The surface this nanobody covers on its target, a DUF3168 domain-containing protein from an unclassified Thauera, runs along a helix, through a loop and onto a strand, with another helix alongside.

Target sequence: MPDALSQNAIDALGVAVDSLLPDAPPAGLSRTRALDVRHVRPLGLGGYVGHHVAPEGALFGRRLNARLNLSINGGSEADARAHVHNLASHLLSLSRSELHAAGIHRMARADSSDARAILFDIDFEFIRPPATSEGVITDLILDIAPDG

Starting nanobody: QVQLVETGGGLVQTGGSLRLSCKASGRTFSISAVGWFRQAPGKERDFVAKIYLELGRITYADSVKGRFTISRDNASNMVYLLMNNLKPEDTAVYYCAARLIGITSTTFNKEDNYWGQGTQVTVSS

Folding the sequences together gives this model.
């Protein structure tokens, strides 16, 4: 099971992908996504990416490599294939600026044997803000920077 | 559990303005996006606007672009819909909806999302 920071990064990638999708598929079709996270690694030096001043604390991050599977369900095969084409065209037309604003540093189409599915390989970076003042254990500041 | 309450509806003349509010309570840290939808009598529920809270990405239906503005207030867990230059065809019950982190369907549906009870907006000619 991934640690809490890694799980937060996985959840954030799901939100980032959802924000880039069109609002709805055509009537009679539905769209779902699955993320197959293949690698999760520390971002920066042992996960440390810097220090935040307000609120005070160290910043930690993760880099994810994941396979995105967008699946189209329902409708005829022809309708589904047409929507797969339109959806892929939409995603491939996204600007580097839009992708980067969502934390996505690479989104590359991968081969799919399923005519109702679109596969992308994604590189994603997530930076967790410092621990909040909320909660039972607040702001344990560990001055630990891994040696380089 | 998330609870959503819409306020700010009412009767307004054509060309007028209203600001709707959506207050979220409960486990609000799980909310990734908030959307506004509307349903006129005898019609299906239509998308109006949505905002992805952490990313700030905003989308509007074409019929309301330039007239409506969605915004958020982080401090109060409020999402607003400012509606300007209202027209009779904007008459509907307006709903806010919330998507949670981790949901795999990619649309605001009733099964996977939280919805408010709605607030009536009536635009008189």
């Amino acid at each position: 099971m991934p640690d809490a920071l890694s799980q937060n990064a996985i959840d954030a990638l799901g939100v980032a992908v959802d924000s880039l999708l069109p609002d709805a598929p055509p009537a009679g079709l539905s769209r779902t996504r699955a993320l197959d996270v293949r690698h999760v690694r520390p971002l920066g030096l042992g996960g440390y990416v810097g220090h935040h001043v307000a609120p005070e604390g160290a910043l930690f991050g993760r880099r994810l490599n994941a396979r995105l599977n967008l699946s189209i369900n329902g409708g005829s095969e022809a309708d589904a294939r047409a929507h797969v084409h339109n959806l892929a065209s939409h995603l491939l037309s996204l600007s580097r600026s839009e992708l980067h604003a969502a934390g996505i540093h690479r989104m590359a189409r991968a081969d799919s044997s399923d005519a109702r599915a679109i596969l992308f390989d994604i590189d994603f970076e997530f930076i967790r803000p410092p621990a909040t003042s909320e909660g039972v254990i607040t702001d344990l500041i560990l001055d630990i920077a891994p040696d380089g | 559990q998330v609870q959503l309450v819409e306020t700010g509806g009412g009767l307004v003349q054509t060309g007028g303005s209203l600001r709707l509010s959506c207050k979220a309570s409960g486990r609000t840290f799980s909310i990734s996006a908030v959307g506004w939808f509307r349903q006129a009598p005898g019609k299906e529920r239509d998308f109006v606007a949505k905002i992805y809270l952490e990313l700030g990405r905003i989308t509007y239906a074409d019929s309301v672009k330039g007239r409506f503005t969605i915004s958020r207030d982080n401090a109060s867990n409020m999402v607003y819909l400012l509606m300007n230059n209202l027209k009779p065809e904007d008459t509907a019950v307006y709903y806010c909806a919330a998507r949670l982190i981790g949901i795999t369907s990619t649309t605001f549906n009733k099964e996977d999302n939280y919805w408010g009870q709605g607030t009536q907006v009536t635009v008189s000619s």

The nanobody's CDR2 lies against the target helix around Val15 and Ser19, while CDR3 reaches from target Asp11 to the loop at Ala24 and the strand at Arg31 to Arg33. Numbering is sequential along each chain, with no antibody scheme applied. Mutated residues always belong to the binder, and the partners they touch belong to the target.

Every structure and every effect on binding here is computed, based on how a structure prediction model judges the interface, and nothing is measured. Each variant is built on and compared with the working design, the best so far.

## Variant 1: S32N and S105D

Ser32 in CDR1 rests on target Val15, and Ser105 in CDR3 grazes target Arg31 and Thr32. The variant is predicted to bind far worse, and the model cannot place it reliably. Asn may be too large and polar beside the valine, though Asp105 could equally be responsible.

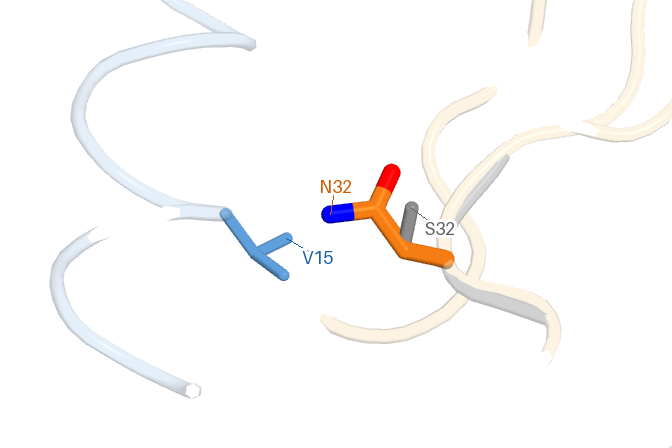
S32N near target Val15, overlaid on the earlier pose, with the old side chain gray, the new one orange and target residues blue. These views use one predicted model apiece and draw its polar contacts as dashes; a bond that most other predictions lack is treated as absent in the text.

## Variant 2: T106A and T107N

In CDR3, Thr106 sits against target Leu21, Thr32 and Arg33 and hydrogen bonds to Arg31, while Thr107 touches Ala24. Predicted binding is far worse, with no dependable pose. Alanine has no hydroxyl and fills less space, so it plausibly loosens the hold on the strand, but Asn107 may contribute.

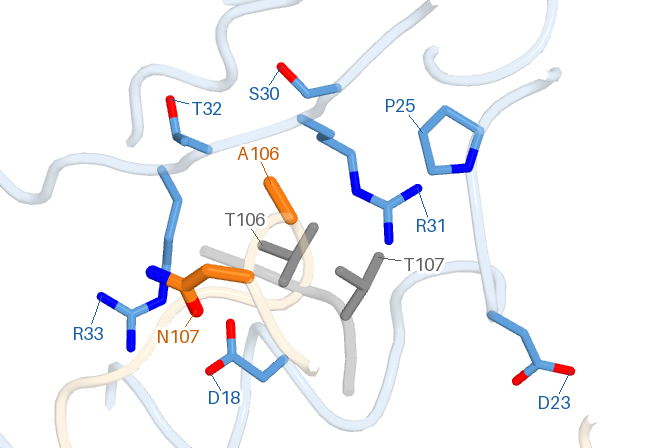
T106A and T107N on the earlier pose, near target Asp23, Pro25 and Ser30 to Arg33.

## Variant 3: I101P and T107Y

Ile101 in CDR3 leans on target Asp11, and Thr107 on Ala24. This pair is predicted to bind far better, and it becomes the working design.

Pro101 keeps the Asp11 contact, while Tyr107 spreads across target Ala24, Pro25, Ser30 and Arg31. The pose shifts, bringing binder Arg99 near the like-charged target Arg33. A broad ring probably suits the junction of loop and strand, and proline may stiffen CDR3, but their shares cannot be separated.

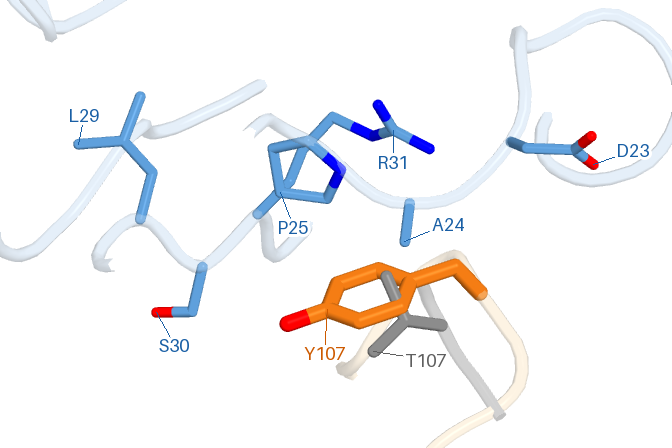
T107Y among target Asp23, Ala24, Pro25, Leu29, Ser30 and Arg31.

## Variant 4: T104Y and Y107L

Thr104 in CDR3 makes a backbone-to-backbone hydrogen bond with target Arg33, and Tyr107 covers the Ala24 to Arg31 patch. The variant is predicted to bind far worse and has no trustworthy pose. Leucine may cover too little of the patch, or a bulky Tyr104 may disturb the backbone pairing.

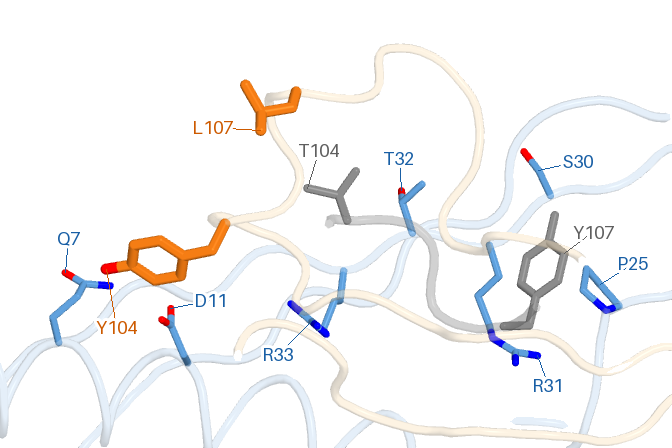
Y107L and T104Y on the earlier pose, near target Asp11, Pro25 and Ser30 to Arg33.

## Variant 5: Y52G and R57F

Both positions are in CDR2, where Tyr52 lies over target Val15, Asp18 and Ser19, and Arg57 touches Ser19. The prediction is far worse binding, without a settled pose. Glycine likely leaves a gap over the helix, and phenylalanine offers none of arginine's polar chemistry.

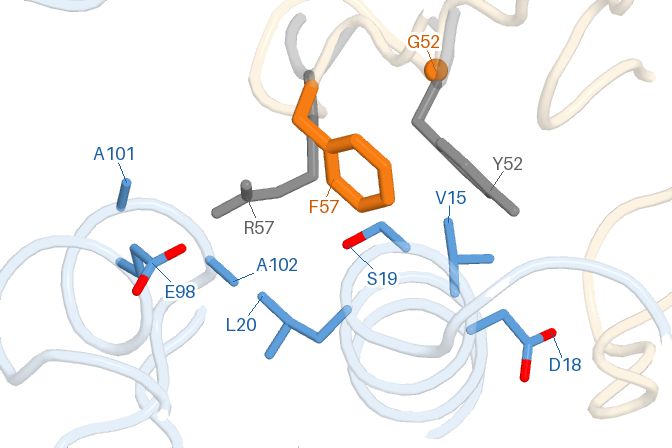
R57F and Y52G on the earlier pose, near target Val15, Asp18, Ser19 and Glu98.

## Variant 6: Y52W and Y107M

Tyr52 covers the target helix at Val15, Asp18 and Ser19, and Tyr107 covers the loop and strand junction. With both replaced, the nanobody is expected to bind far worse, and its placement is uncertain. Tryptophan could be too large for the helix site, and flexible methionine may be a poor substitute for a flat ring.

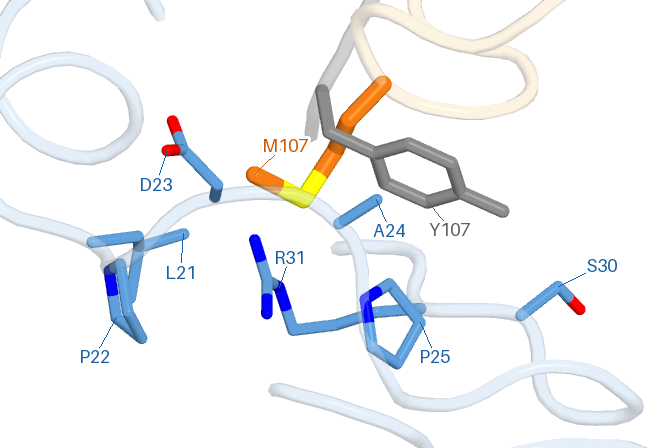
Y107M on the earlier pose, near target Leu21 to Pro25, Ser30 and Arg31.

## Variant 7: E54D and Y107T

Glu54 in CDR2 only brushes target Leu140, whereas Tyr107 lies against Ala24, Pro25, Ser30 and Arg31. This variant is predicted to bind far worse.

Asp54 finds no lasting partner, and Thr107 merely skims target Asp23 to Pro25 and Arg31. The pose shifts, parting binder Leu55 from target Ala102 and binder Arg99 from target Arg33. Since Glu54 contributed little contact, the missing ring is the likelier cause.

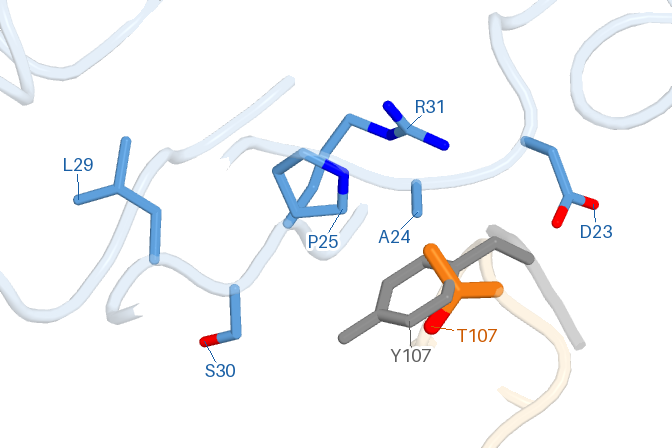
Y107T beside target Asp23 to Pro25 and Leu29 to Arg31.

## Variant 8: L55R and R99Y

Leu55 in CDR2 nestles against target Val15, Ala16 and Ala102. Arg99 in CDR3 forms a salt bridge with target Asp18, while sitting near Arg33. Binding is predicted to be far worse, and no reliable pose emerges. Putting a charge on a nonpolar patch and removing a salt bridge may well outweigh any relief of repulsion.

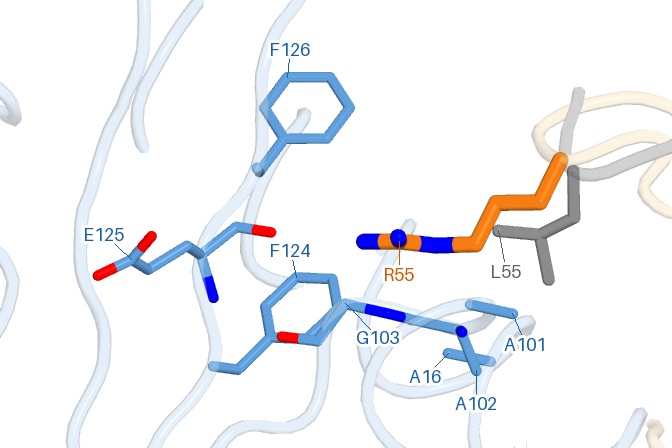
L55R on the earlier pose, near target Ala16, Ala101, Ala102, Phe124 and Phe126.

## Variant 9: F29S and Y107T

Phe29 in CDR1 touches target Ile137, and Tyr107 spans Ala24, Pro25, Ser30 and Arg31. The model predicts far worse binding.

Ser29 makes no consistent contact, and Thr107 again only skims its patch. Binder Arg57 picks up target Leu20 in the shifted pose. The resemblance to variant 7 points toward the loss of Tyr107.

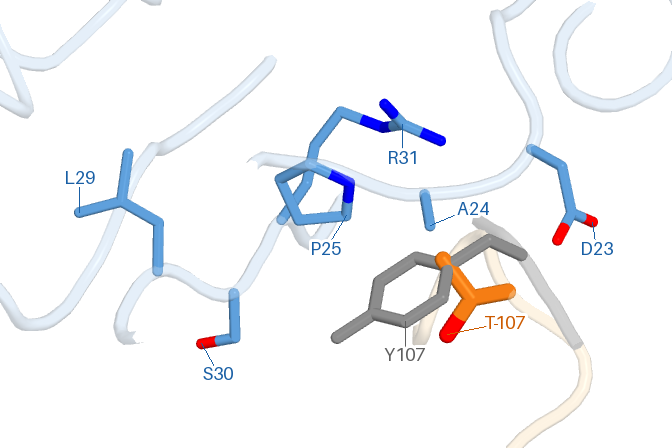
Y107T with target Asp23, Ala24, Pro25, Leu29, Ser30 and Arg31.

## Variant 10: R57K and S105G

Arg57 rests on target Ser19, and Ser105 lightly touches Asp18, Arg31 and Thr32. Modest as these mutations look, they are predicted to make binding far worse, leaving the pose unresolved. Lysine keeps the charge but lacks arginine's flat hydrogen-bonding tip, and glycine may make CDR3 too flexible.

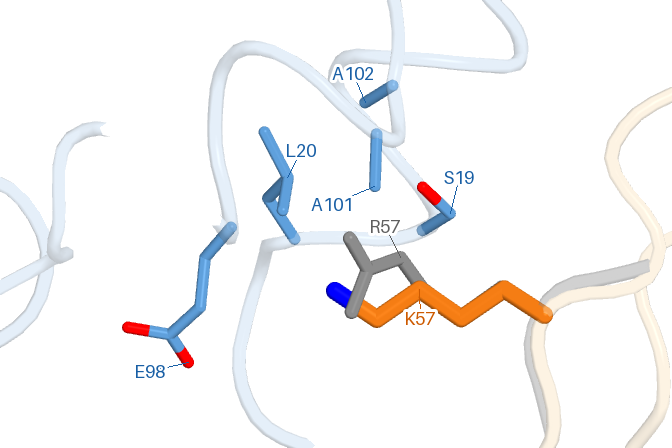
R57K on the earlier pose, near target Ser19, Leu20, Glu98, Ala101 and Ala102.

## Variant 11: F29S and S105V

Phe29 contacts target Ile137, and Ser105 lies at the edge of Asp18, Arg31 and Thr32. The variant is predicted to bind far worse, with no convincing placement. Branched, nonpolar valine may fit these polar surroundings badly, although the old contacts do little to explain so large a drop.

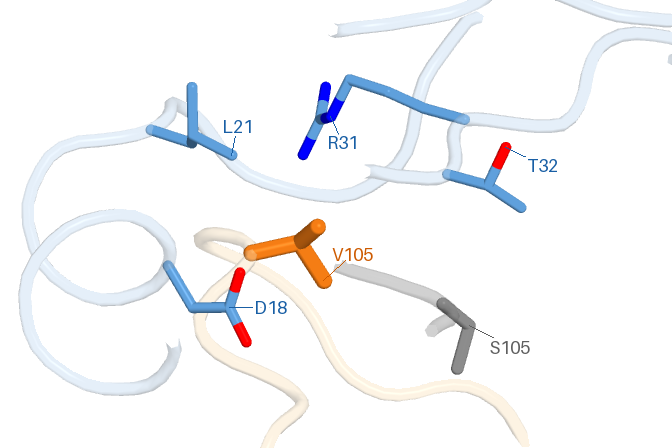
S105V on the earlier pose, near target Asp18, Leu21, Arg31 and Thr32.

## Variant 12: F29Y and Y52S

Phe29 sits on target Ile137, and Tyr52 on Val15, Asp18 and Ser19. Here too the nanobody is predicted to bind far worse, and the model cannot settle on a pose. Like glycine, serine is probably too small to cover the helix, though F29Y is not cleared.

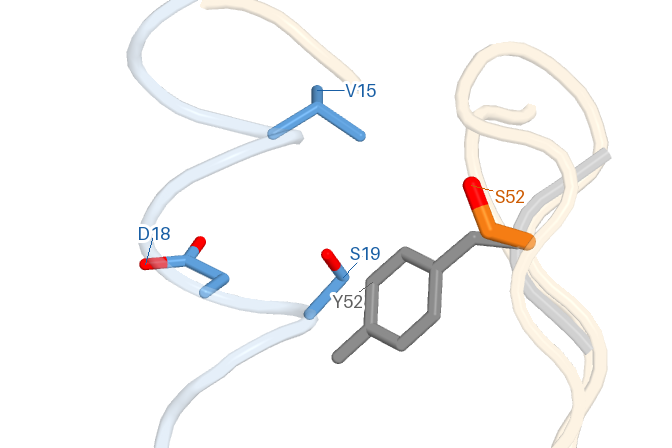
Y52S on the earlier pose, near target Val15, Asp18 and Ser19.

## Variant 13: R57Y and Y107L

Arg57 meets target Ser19, and Tyr107 meets the loop and strand. Together the mutations are predicted to make binding far worse.

The nanobody adopts a different pose. Tyr57 lies against target Ala12, Phe124 and Phe126 and hydrogen bonds to the Ala102 backbone, while Leu107 just reaches Leu21 and Pro22. These new contacts apparently do not make up for the original arrangement.

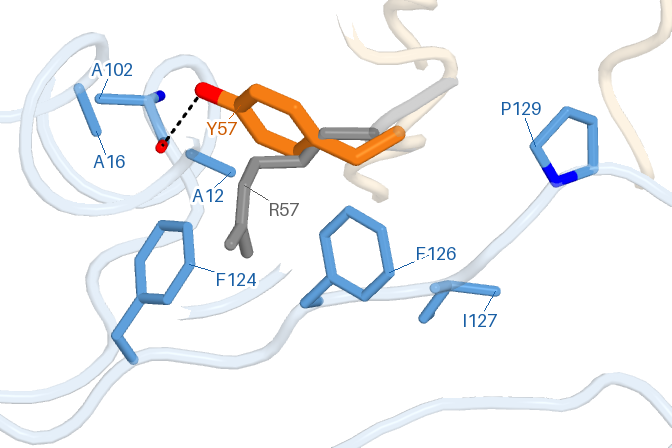
R57Y near target Ala12, Ala102, Phe124 and Phe126, with the earlier binder overlaid on the variant's pose.

## Variant 14: Y52F and S105R

Tyr52 covers target Val15, Asp18 and Ser19, and Ser105 grazes Asp18, Arg31 and Thr32. The variant is predicted to bind better, so both mutations join the working design.

Phe52 keeps the same helix contacts, suggesting that the ring matters more than the hydroxyl. Arg105 now rests against target Thr32, perhaps helped by its long reach. Either mutation could account for the gain.

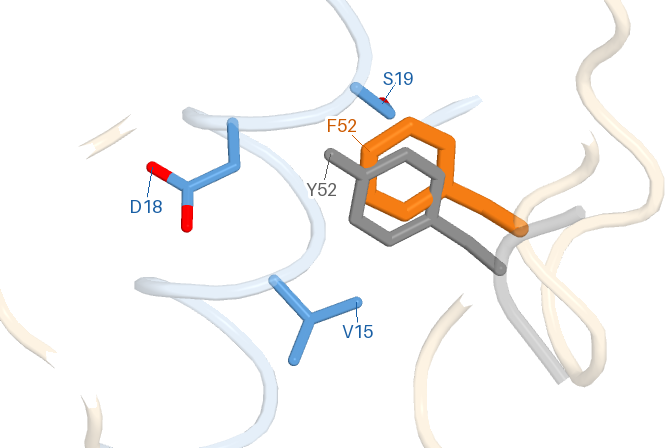
Y52F against target Val15, Asp18 and Ser19.

## Variant 15: S30N and Y107T

The binder's Ser30, in CDR1, has no regular partner, while Tyr107 now covers target Asp23 as well as Ala24, Pro25, Ser30 and Arg31. Predicted binding becomes far worse, and the pose is unreliable. With binder position 30 making no steady contact beforehand, losing the tyrosine is again the natural explanation.

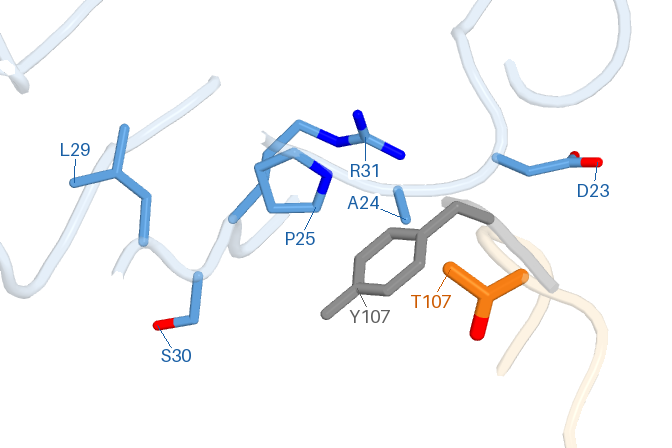
Y107T near target Asp23 to Pro25 and Leu29 to Arg31.

## Variant 16: T104Y and R105W

Thr104 pairs its backbone with target Arg33, and Arg105 touches Thr32. This variant is expected to bind far worse, and it cannot be placed with confidence. Adjacent large rings could crowd the stretch of CDR3 that follows the target strand.

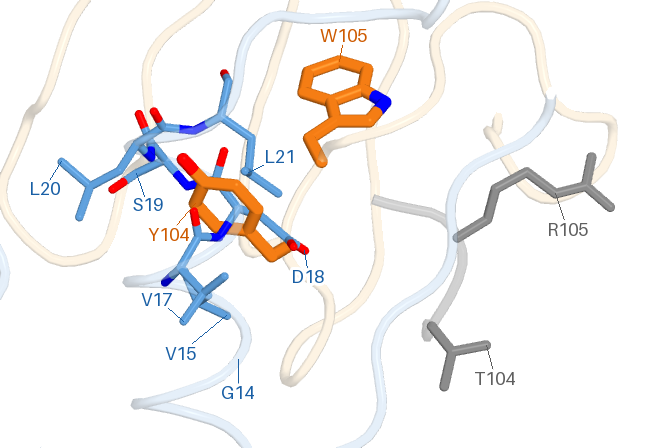
T104Y and R105W on the earlier pose, near target Gly14, Val15 and Val17 to Leu21.

## Variant 17: F29S and I103T

Phe29 no longer has a steady partner in the working design, and Ile103 in CDR3 hydrogen bonds to target Arg33 through its backbone. The pair is predicted to bind better and is carried forward.

Ser29 also stays clear of the target, Thr103 keeps the backbone bond, and binder Pro101 gains contact with target Val15. The contacts do not really explain the improvement, though CDR3 may settle a little differently. Keeping F29S here suggests that its partner mutations drove the losses in variants 9 and 11, although Phe29 still touched the target then.

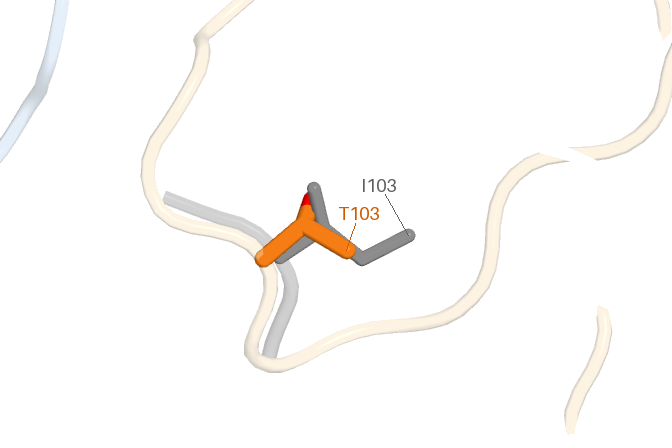
I103T, with no target residue close enough to be drawn.

## Variant 18: F52Y and T106R

Phe52 lies over target Val15, Asp18 and Ser19. Thr106 fits among Asp18, Leu21, Thr32 and Arg33 and hydrogen bonds to Arg31, including backbone to backbone. The variant is predicted to bind far worse, with no credible pose. Earlier working designs accommodated Tyr52, so suspicion falls on Arg106, a long positive side chain in a snug site flanked by target arginines.

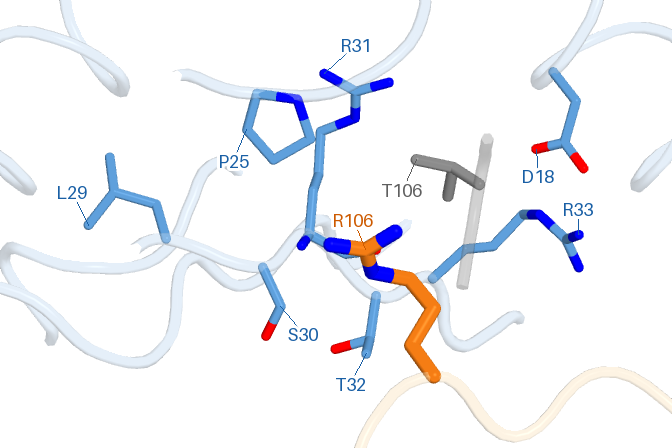
T106R on the earlier pose, near target Asp18, Pro25 and Leu29 to Arg33.

## What this target wants

The best design is variant 17, which carries F29S, Y52F, I101P, I103T, S105R and T107Y. It is predicted to bind far better than the starting nanobody, with a confidently modelled interface.

Final nanobody: QVQLVETGGGLVQTGGSLRLSCKASGRTSSISAVGWFRQAPGKERDFVAKIFLELGRITYADSVKGRFTISRDNASNMVYLLMNNLKPEDTAVYYCAARLPGTTRTYFNKEDNYWGQGTQVTVSS

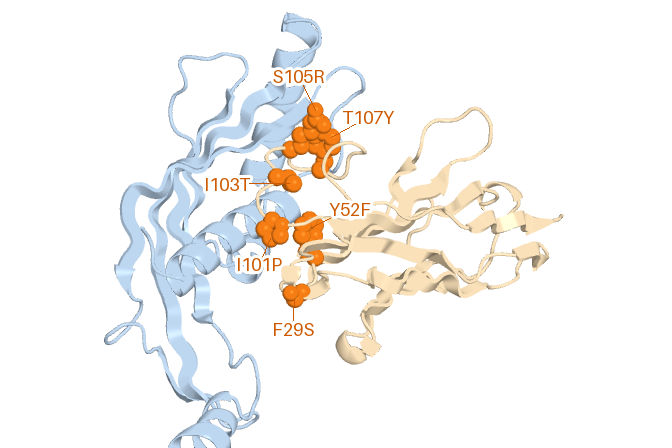
The final complex, with the target pale blue, the binder pale orange and side chains that differ from the start as orange spheres.

Mutations always came in pairs, so each preference is an inference. The best supported is tyrosine at binder position 107, spread over target Asp23 to Pro25, Ser30 and Arg31. Every variant replacing it with Thr, Leu or Met is predicted to bind far worse.

Along the target strand, the predictions favor a small, hydroxyl-bearing Thr106 and intact backbone hydrogen bonds from binder positions 103 and 104 to target Arg33. Arg suits neighboring binder position 105, where variants with Asp, Gly, Val or Trp all fare poorly.

Over the target helices, they favor a single aromatic ring at binder position 52, nonpolar Leu55 against target Ala16 and Ala102, and compact Ser32 and Pro101 against target Val15. Positive side chains complete the final interface, with binder Lys50, Arg57 and Arg99 forming salt bridges to target Asp23, Glu98 and Asp18, respectively.

The changes to avoid, on these predictions, are removing the ring at binder position 107, shrinking or enlarging the ring at 52, adding bulk at 104 or 106, putting a charge at 55, and replacing Arg57 or Arg99.